Designing a nanobody against a bacterial acetyltransferase

A tryptophan in a target loop meets side chains from both CDR1 and CDR2, two of the starting nanobody's three binding loops. The target is a bacterial protein N-acetyltransferase of the RimJ/RimL family. All structures and binding effects here are computed, and none has been tested by experiment.

Target sequence: MITIKESTYEDIKNIQSLWADPDVMKYIWLGGLKETEEGIREWLDGYIKTGPESVHYSIFEDGKYCGETCYQIDEESHSAAMDIKLFRFARGKGIATKALSYAIEEAFRNGAETVWVDPRPANSKALALYRRLGFIRKEMPEHVIALGEDPDEFVYLELARKKEA

Starting binder: QVQLQESGGGLVQAGGSLRLSCTTSGFTSIIIYMSWFRQAPGEEREFVGRIRSDDDRTRYADSVKGRFTISRDNAKNTFYLQMNSLKTEDTAVYYCAAEPIGPHIFYWGQGTQVTVSS

Folding the sequences together gives this model.
Amino acid sequence: MITIKESTYEDIKNIQSLWADPDVMKYIWLGGLKETEEGIREWLDGYIKTGPESVHYSIFEDGKYCGETCYQIDEESHSAAMDIKLFRFARGKGIATKALSYAIEEAFRNGAETVWVDPRPANSKALALYRRLGFIRKEMPEHVIALGEDPDEFVYLELARKKEA
Amino acid sequence: QVQLQESGGGLVQAGGSLRLSCTTSGFTSIIIYMSWFRQAPGEEREFVGRIRSDDDRTRYADSVKGRFTISRDNAKNTFYLQMNSLKTEDTAVYYCAAEPIGPHIFYWGQGTQVTVSS
Repeated sequence: MITIKESTYEDIKNIQSLWADPDVMKYIWLGGLKETEEGIREWLDGYIKTGPESVHYSIFEDGKYCGETCYQIDEESHSAAMDIKLFRFARGKGIATKALSYAIEEAFRNGAETVWVDPRPANSKALALYRRLGFIRKEMPEHVIALGEDPDEFVYLELARKKEA
Repeated sequence: QVQLQESGGGLVQAGGSLRLSCTTSGFTSIIIYMSWFRQAPGEEREFVGRIRSDDDRTRYADSVKGRFTISRDNAKNTFYLQMNSLKTEDTAVYYCAAEPIGPHIFYWGQGTQVTVSS
């Protein structure tokens, strides 16, 4: 049974282990990222204390911690940056699809008109996942470039909120 | 509590130089990027440049390439923006920003005014 929960400070050790895993962090920080519990707490405050505009989720299978997903809505553009990280043992089981689909729906419910991701081009598994979920590759928008993202280093994909017919 | 504080702003004549500093405190997170942004009155905030913490790779906006240089001193928890060959269009409030791991949750400084006179 897959469970997706809003993260709390009780998830700090789980997040710490996830970030320290070199395979999880392969495209983010070579060799894994060792962060203190205090550092993760301060990072997590950006979600927990921001209300529904930014939410971080912890993902479990049968009570075992599998990874994380999140969204952060920009009020000016109404677009939400998203991410997902899973331990290797949790991949290939449909967990990422279910967790990310849940987080996407929550972002739309809470005011996002668009969600987006910017994986590295070499991350073919993430690209395949996003395409299966309906994300479409587009030119990186100016408001994303203005955050300092490099369109020569990252691929931009987005999914627009569908209006009901 | 995470804080960033810019300093070093001021009035300078066109063609001159200025160095801005960004001192960080309260961080326990590893910062992936340190960035400089600027905002002129009535304009949107504009990316100036950034430095990546793990390999010091830098990226600059085209408008400042060759004139501005970002560097850091980890022993002092300080990042710098060296601004050379300043132009009147560089007049703005300059902000430093720090991005720890995750989707783009930035910690922002309060800003420092740079005014370039002709």

Numbering runs sequentially along each chain, without an antibody scheme. Each trial makes replacements in the binder, starting from the best design so far, and they carry forward only if they improve on it.

1. Ser29 in CDR1 hydrogen-bonds to the backbone of target Gly39. In CDR3, Ile101 nestles among target Trp19, Met25, Ile28, Leu33 and Trp43, and binder Gly102 grazes that last ring. Which way do Ser29 to Gly, Ile101 to Val and Gly102 to Asn shift affinity? Result: Downward; predicted affinity drops. No reliable bound arrangement emerges, so contacts cannot show which replacement is responsible.

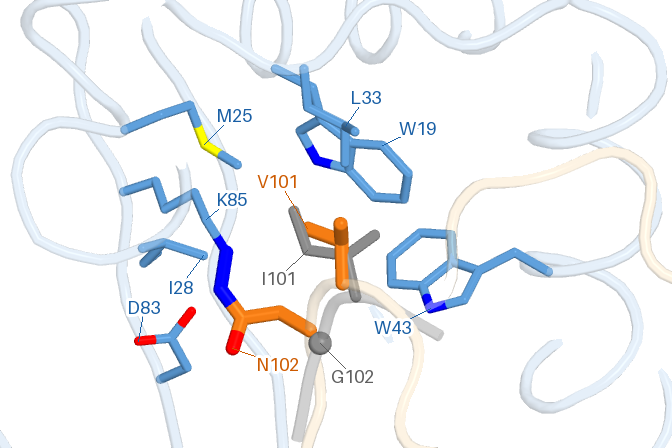
Ile101 to Val and Gly102 to Asn, with old side chains gray, new ones orange, and target residues including Trp19 and Trp43 blue. Dashes in these pictures mark polar contacts in a single prediction; the text counts only contacts that most of the models share.

2. Arg59 in CDR2 forms a salt bridge with target Asp150. How would you describe the impact of Arg59 to Thr? Result: Negative, by prediction. The binder's placement becomes uncertain, plausibly because short, neutral threonine cannot keep the charge pair.

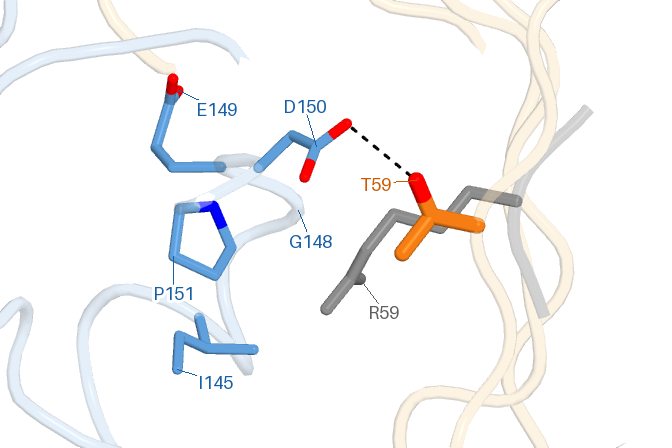
Arg59 to Thr near target Gly148 and Asp150.

3. Thr28 in CDR1 touches target Glu38 and hydrogen-bonds to the Gly39 backbone. How would Thr28 to Leu change the interaction? Result: It is predicted to stay about the same. Leucine finds no lasting partner, but binder Phe27 now meets those target residues, perhaps compensating.

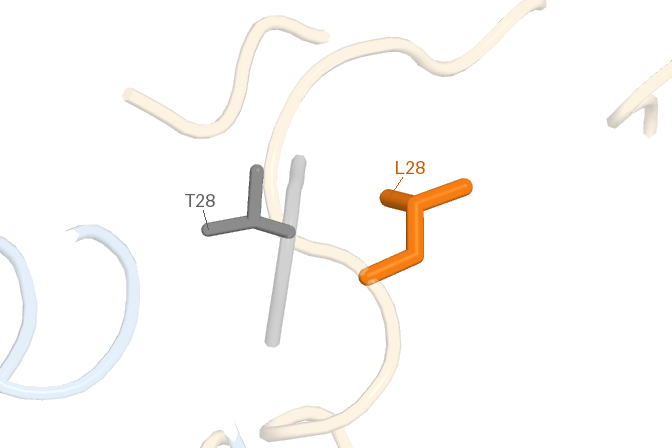
Thr28 to Leu, with the old binder laid onto the new pose.

4. Ser53 in CDR2 only brushes target Trp29. Which way does Ser53 to Thr move affinity? Result: Neither way; predicted affinity is essentially unchanged. Threonine makes the same glancing contact, so its extra methyl group seems to add little.

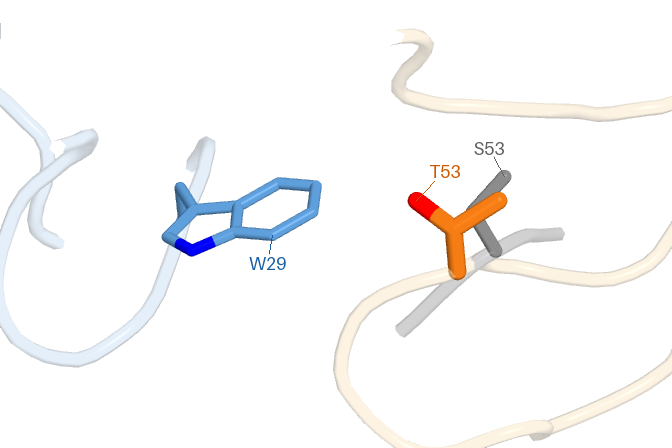
Ser53 to Thr beside target Trp29.

5. Binder Ser29 still bonds to the backbone of target Gly39. What impact does Ser29 to Tyr have? Result: Positive, by prediction, and this becomes the best design so far. Tyrosine lies against target Glu35, Gly39, Glu42 and Trp43, probably covering helix surface that serine cannot reach.

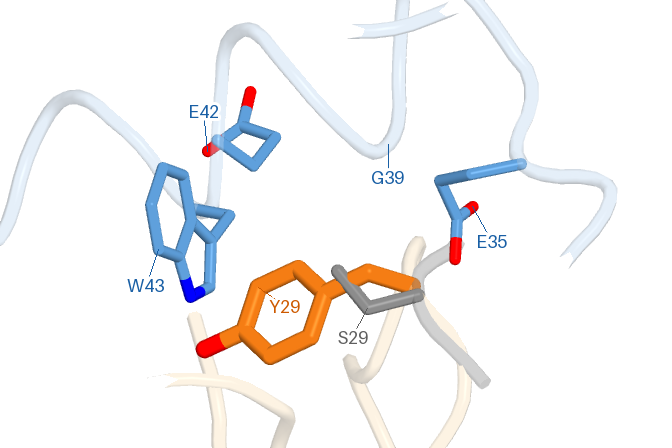
Ser29 to Tyr with target Glu35, Gly39, Glu42 and Trp43.

6. Asp54 in CDR2 rests against target Trp29. How would Asp54 to Ser change the interaction? Result: It is predicted to weaken greatly. The complex has no dependable pose. Aspartate's charge or shape may matter, though the tryptophan contact alone does not explain so large a loss.

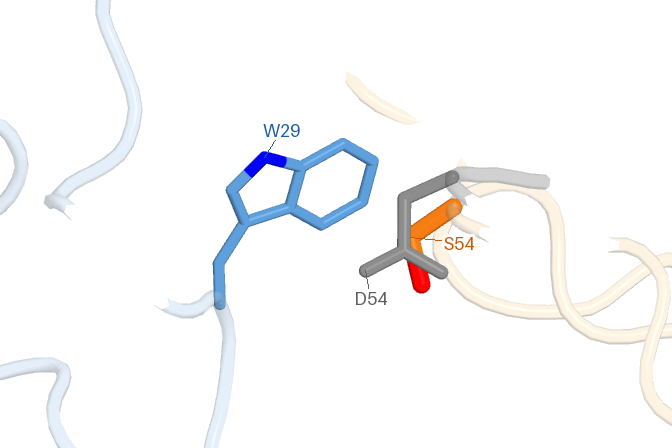
Asp54 to Ser beside target Trp29.

7. Asp54 touches target Trp29, while Arg57 in CDR2 pairs with target Glu153. His104 in CDR3 contacts target Ala81, Trp116 and Leu147 and hydrogen-bonds to Glu149. Where do Asp54 to Ile, Arg57 to Ser and His104 to Leu take affinity? Result: Steeply downward, by prediction. The binder has no clear placement, and any of the lost polar groups could contribute.

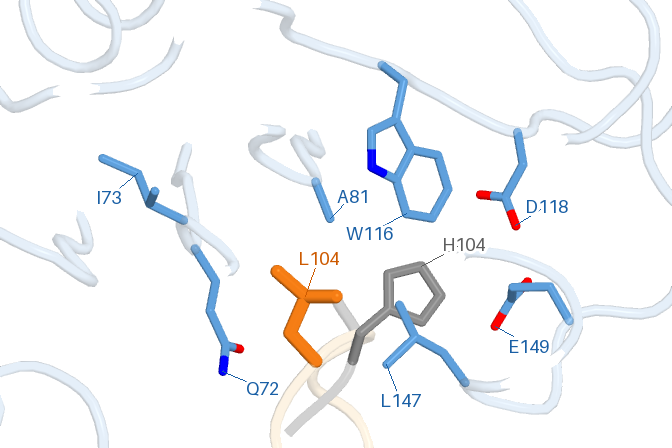
His104 to Leu, laid onto the earlier design's pose, near target Trp116 and Glu149.

8. Asp54 meets target Trp29, Glu99 in CDR3 lies near the like-charged target Glu149, and Ile101 occupies a hydrophobic pocket. How would you rate Asp54 to Leu, Glu99 to Ala and Ile101 to Val? Result: Negative for predicted binding. Leu54 and Ala99 make no stable contacts, and Val101 keeps a backbone hydrogen bond to target Trp43 but loses its packing there. These losses may outweigh any relief of charge repulsion.

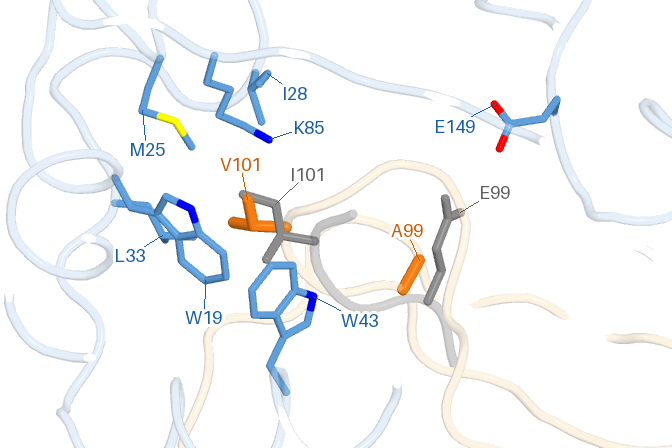
Ile101 to Val and Glu99 to Ala near target Trp19, Trp43 and Glu149.

9. Pro103 in CDR3 sits against the target strand residues Cys70 and Ala81. What would Pro103 to Trp do to the interaction? Result: It is expected to weaken it. Tryptophan meets target Trp43 and Tyr47 instead, suggesting that it is too bulky for proline's place on the strands.

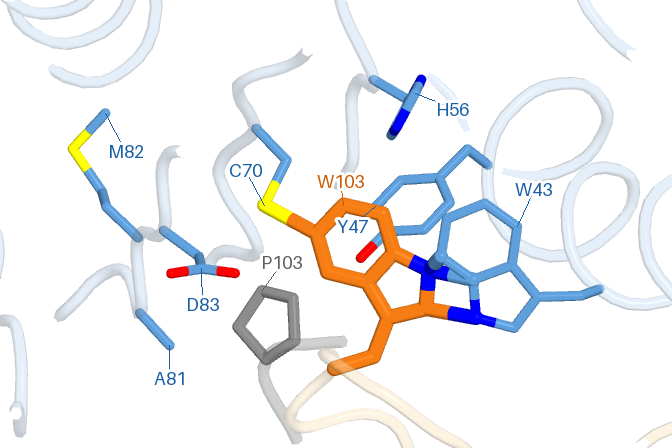
Pro103 to Trp among target Trp43, Tyr47, Cys70 and Ala81.

10. Tyr29 covers the target helix around Gly39, while Ile32 in CDR1 and Asp54 both touch target Trp29. Which way do Tyr29 to Trp, Ile32 to Val and Asp54 to Thr shift affinity? Result: Downward; predicted affinity falls sharply. No trustworthy pose remains. Losing aspartate is a suspect, given trial 6, but is not isolated here.

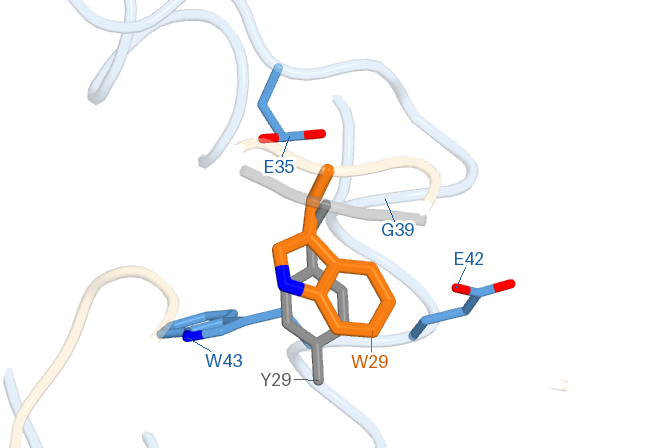
Tyr29 to Trp near target Glu35, Glu42 and Trp43.

11. Ile30 in CDR1 contacts target Trp29, Leu33 and Glu35. In CDR2, Arg50 bonds to target Gly148 and Glu153, and Arg52 to the backbone of target Ile28. What is the impact of Ile30 to Leu, Arg50 to Gln and Arg52 to Tyr? Result: Strongly negative, by prediction. The bound arrangement is unresolved, possibly because removing both arginines loosens the hold on separate target loops.

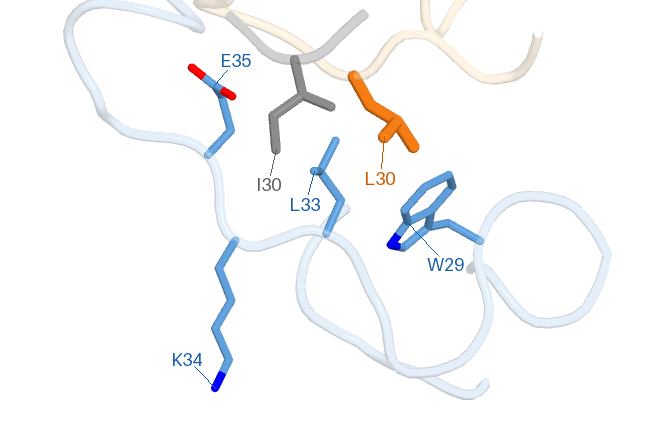
Ile30 to Leu beside target Trp29, Leu33 and Glu35.

12. Binder Ile30 and Arg50 have those same partners, and Tyr33 in CDR1 skims target Arg120 and Phe154. How would Ile30 to Leu, Tyr33 to Pro and Arg50 to Phe change the interaction? Result: It is predicted to become far weaker. There is no reliable complex to inspect, but phenylalanine cannot form a salt bridge, and proline may distort the backbone.

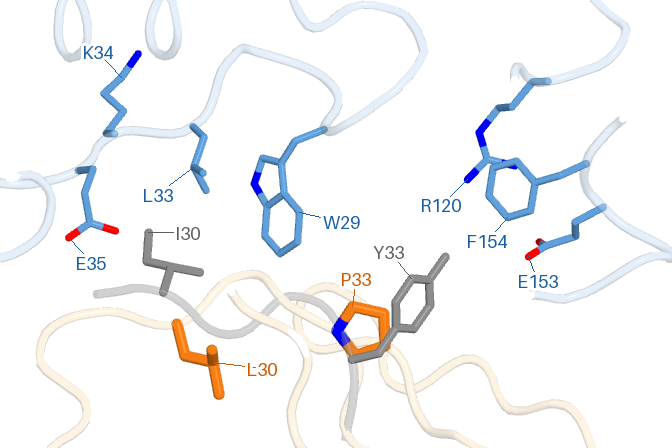
Ile30 to Leu and Tyr33 to Pro, laid onto the earlier design's pose, near target Trp29, Arg120 and Phe154.

13. Tyr29 lies on the target helix, Ile32 touches target Trp29, and His104 bonds to target Glu149. In which direction do Tyr29 to Thr, Ile32 to Asn and His104 to Phe move affinity? Result: Far downward, by prediction. The pose is uncertain. Reduced CDR1 packing and the loss of histidine's hydrogen bonding are both possible causes.

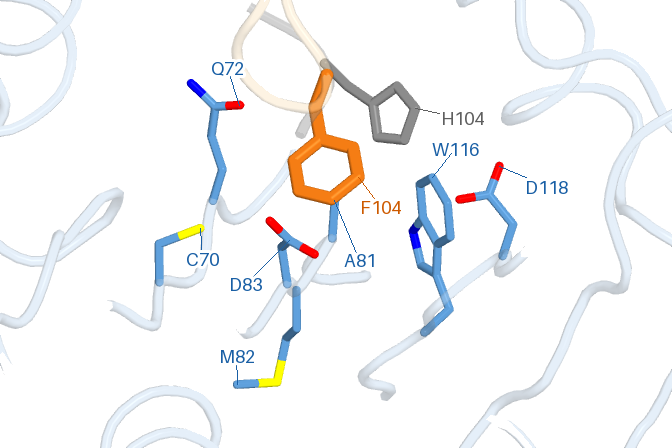
His104 to Phe near target Gln72, Ala81 and Trp116.

14. Ile32 and Asp54 share target Trp29, and Arg57 pairs with target Glu153. How would you describe the effect of Ile32 to Thr, Asp54 to Ser and Arg57 to Pro? Result: Very negative for predicted binding. No convincing pose appears. Asp54 to Ser does similar harm alone, so this says little about the other replacements.

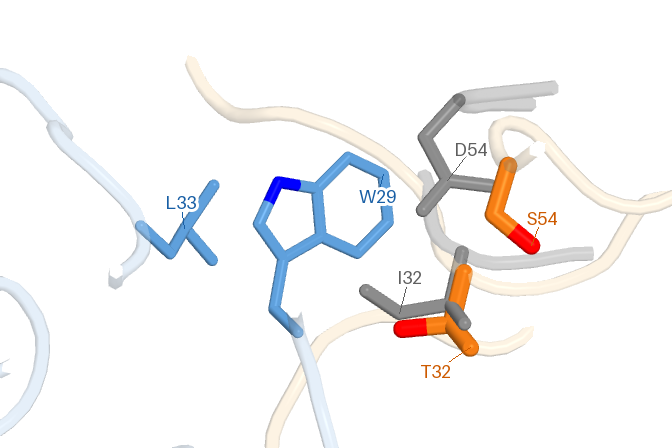
Ile32 to Thr and Asp54 to Ser near target Trp29 and Leu33.

15. Arg50 hydrogen-bonds to the backbone of target Gly148 and forms a salt bridge with target Glu153. How would Arg50 to Tyr alter the interaction? Result: It is expected to weaken it. Tyrosine touches target Asp150 and hydrogen-bonds to Glu153, but a neutral ring probably suits this acidic loop less well than a positive charge.

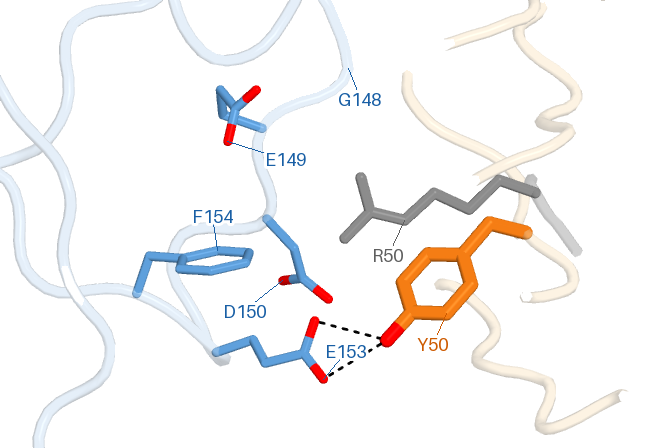
Arg50 to Tyr near target Gly148, Asp150 and Glu153.

16. Tyr29 covers the target helix, Asp54 meets target Trp29, and Ile105 in CDR3 touches target Tyr47 and Gln72. Which way do Tyr29 to Ser, Asp54 to Glu and Ile105 to Gln shift affinity? Result: Upward; predicted affinity rises, and all three carry forward. Ser29 hydrogen-bonds to target Glu35, and the Gln105 backbone to target Gln72. Glu54 keeps the tryptophan contact and bonds to the backbone of target Leu30. Binder Pro103 and His104 gain hydrogen bonds to target Tyr47 and Trp43, respectively. Together these bonds may outweigh the loss of tyrosine's packing and of binder Arg50's salt bridge.

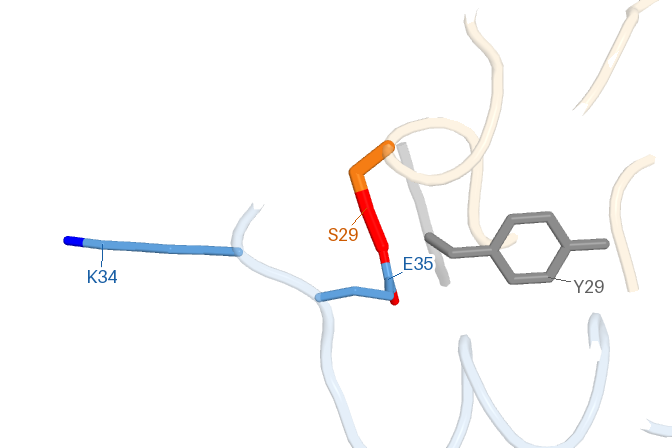
Tyr29 to Ser near target Lys34 and Glu35, with the old binder laid onto the new pose.

17. Thr28 now lacks a steady partner, Ile30 touches target Glu35 and Trp43, and Arg57 pairs with target Glu153. What impact do Thr28 to Tyr, Ile30 to Met and Arg57 to Ser have? Result: Positive, by prediction, and all three are kept. Tyr28 lies across target Glu35, Glu38, Gly39 and Glu42, hydrogen-bonding to Glu38. Met30 retains isoleucine's partners and adds target Trp19 and Glu42, while Ser57 makes no lasting contact. Broader CDR1 packing plausibly more than repays the lost salt bridge, though no replacement can be credited alone.

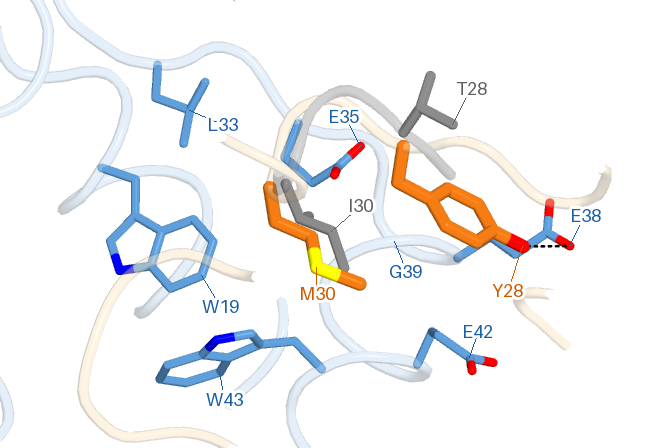
Ile30 to Met and Thr28 to Tyr among target Trp19, Glu35, Glu38, Glu42 and Trp43.

The design from trial 17 is the best overall, with a confidently modelled interface and far better predicted binding than the start. It carries Thr28 to Tyr, Ile30 to Met, Asp54 to Glu, Arg57 to Ser and Ile105 to Gln.

Final binder: QVQLQESGGGLVQAGGSLRLSCTTSGFYSMIIYMSWFRQAPGEEREFVGRIRSEDDSTRYADSVKGRFTISRDNAKNTFYLQMNSLKTEDTAVYYCAAEPIGPHQFYWGQGTQVTVSS

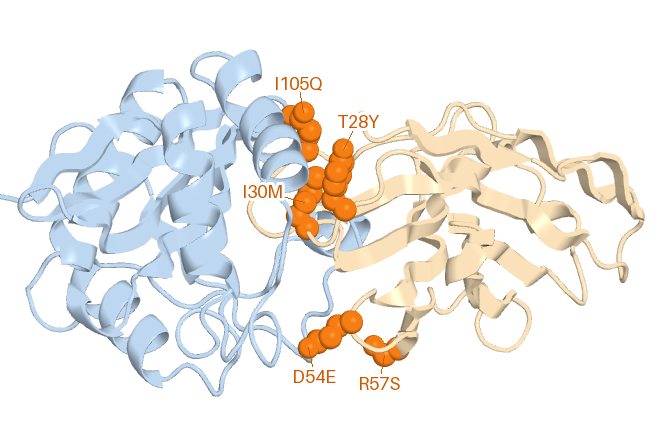
The final complex, with the target pale blue, the binder pale orange and side chains that differ from the start as orange spheres.

Against this target, the predictions favor a CDR1 that covers the surface from target Glu35 to Trp43. Tyrosine does this at binder position 29, or at 28 alongside Ser29 and Met30. In CDR3, they favor hydrophobic Ile101 by target Trp19 and Trp43, compact Pro103 against the strands, and hydrogen-bonding His104, although positions 101 and 104 are only changed in combination.

Beside target Trp29, they favor keeping binder Ile32 and an acidic side chain at 54, where glutamate also reaches the loop backbone. The acidic target loop around Asp150 is best matched by binder Arg50 and Arg59, whereas Arg57 can be given up in the final combination. The changes to avoid are removing the acid at binder position 54, neutralizing 50 or 59, and putting a bulky ring at 103.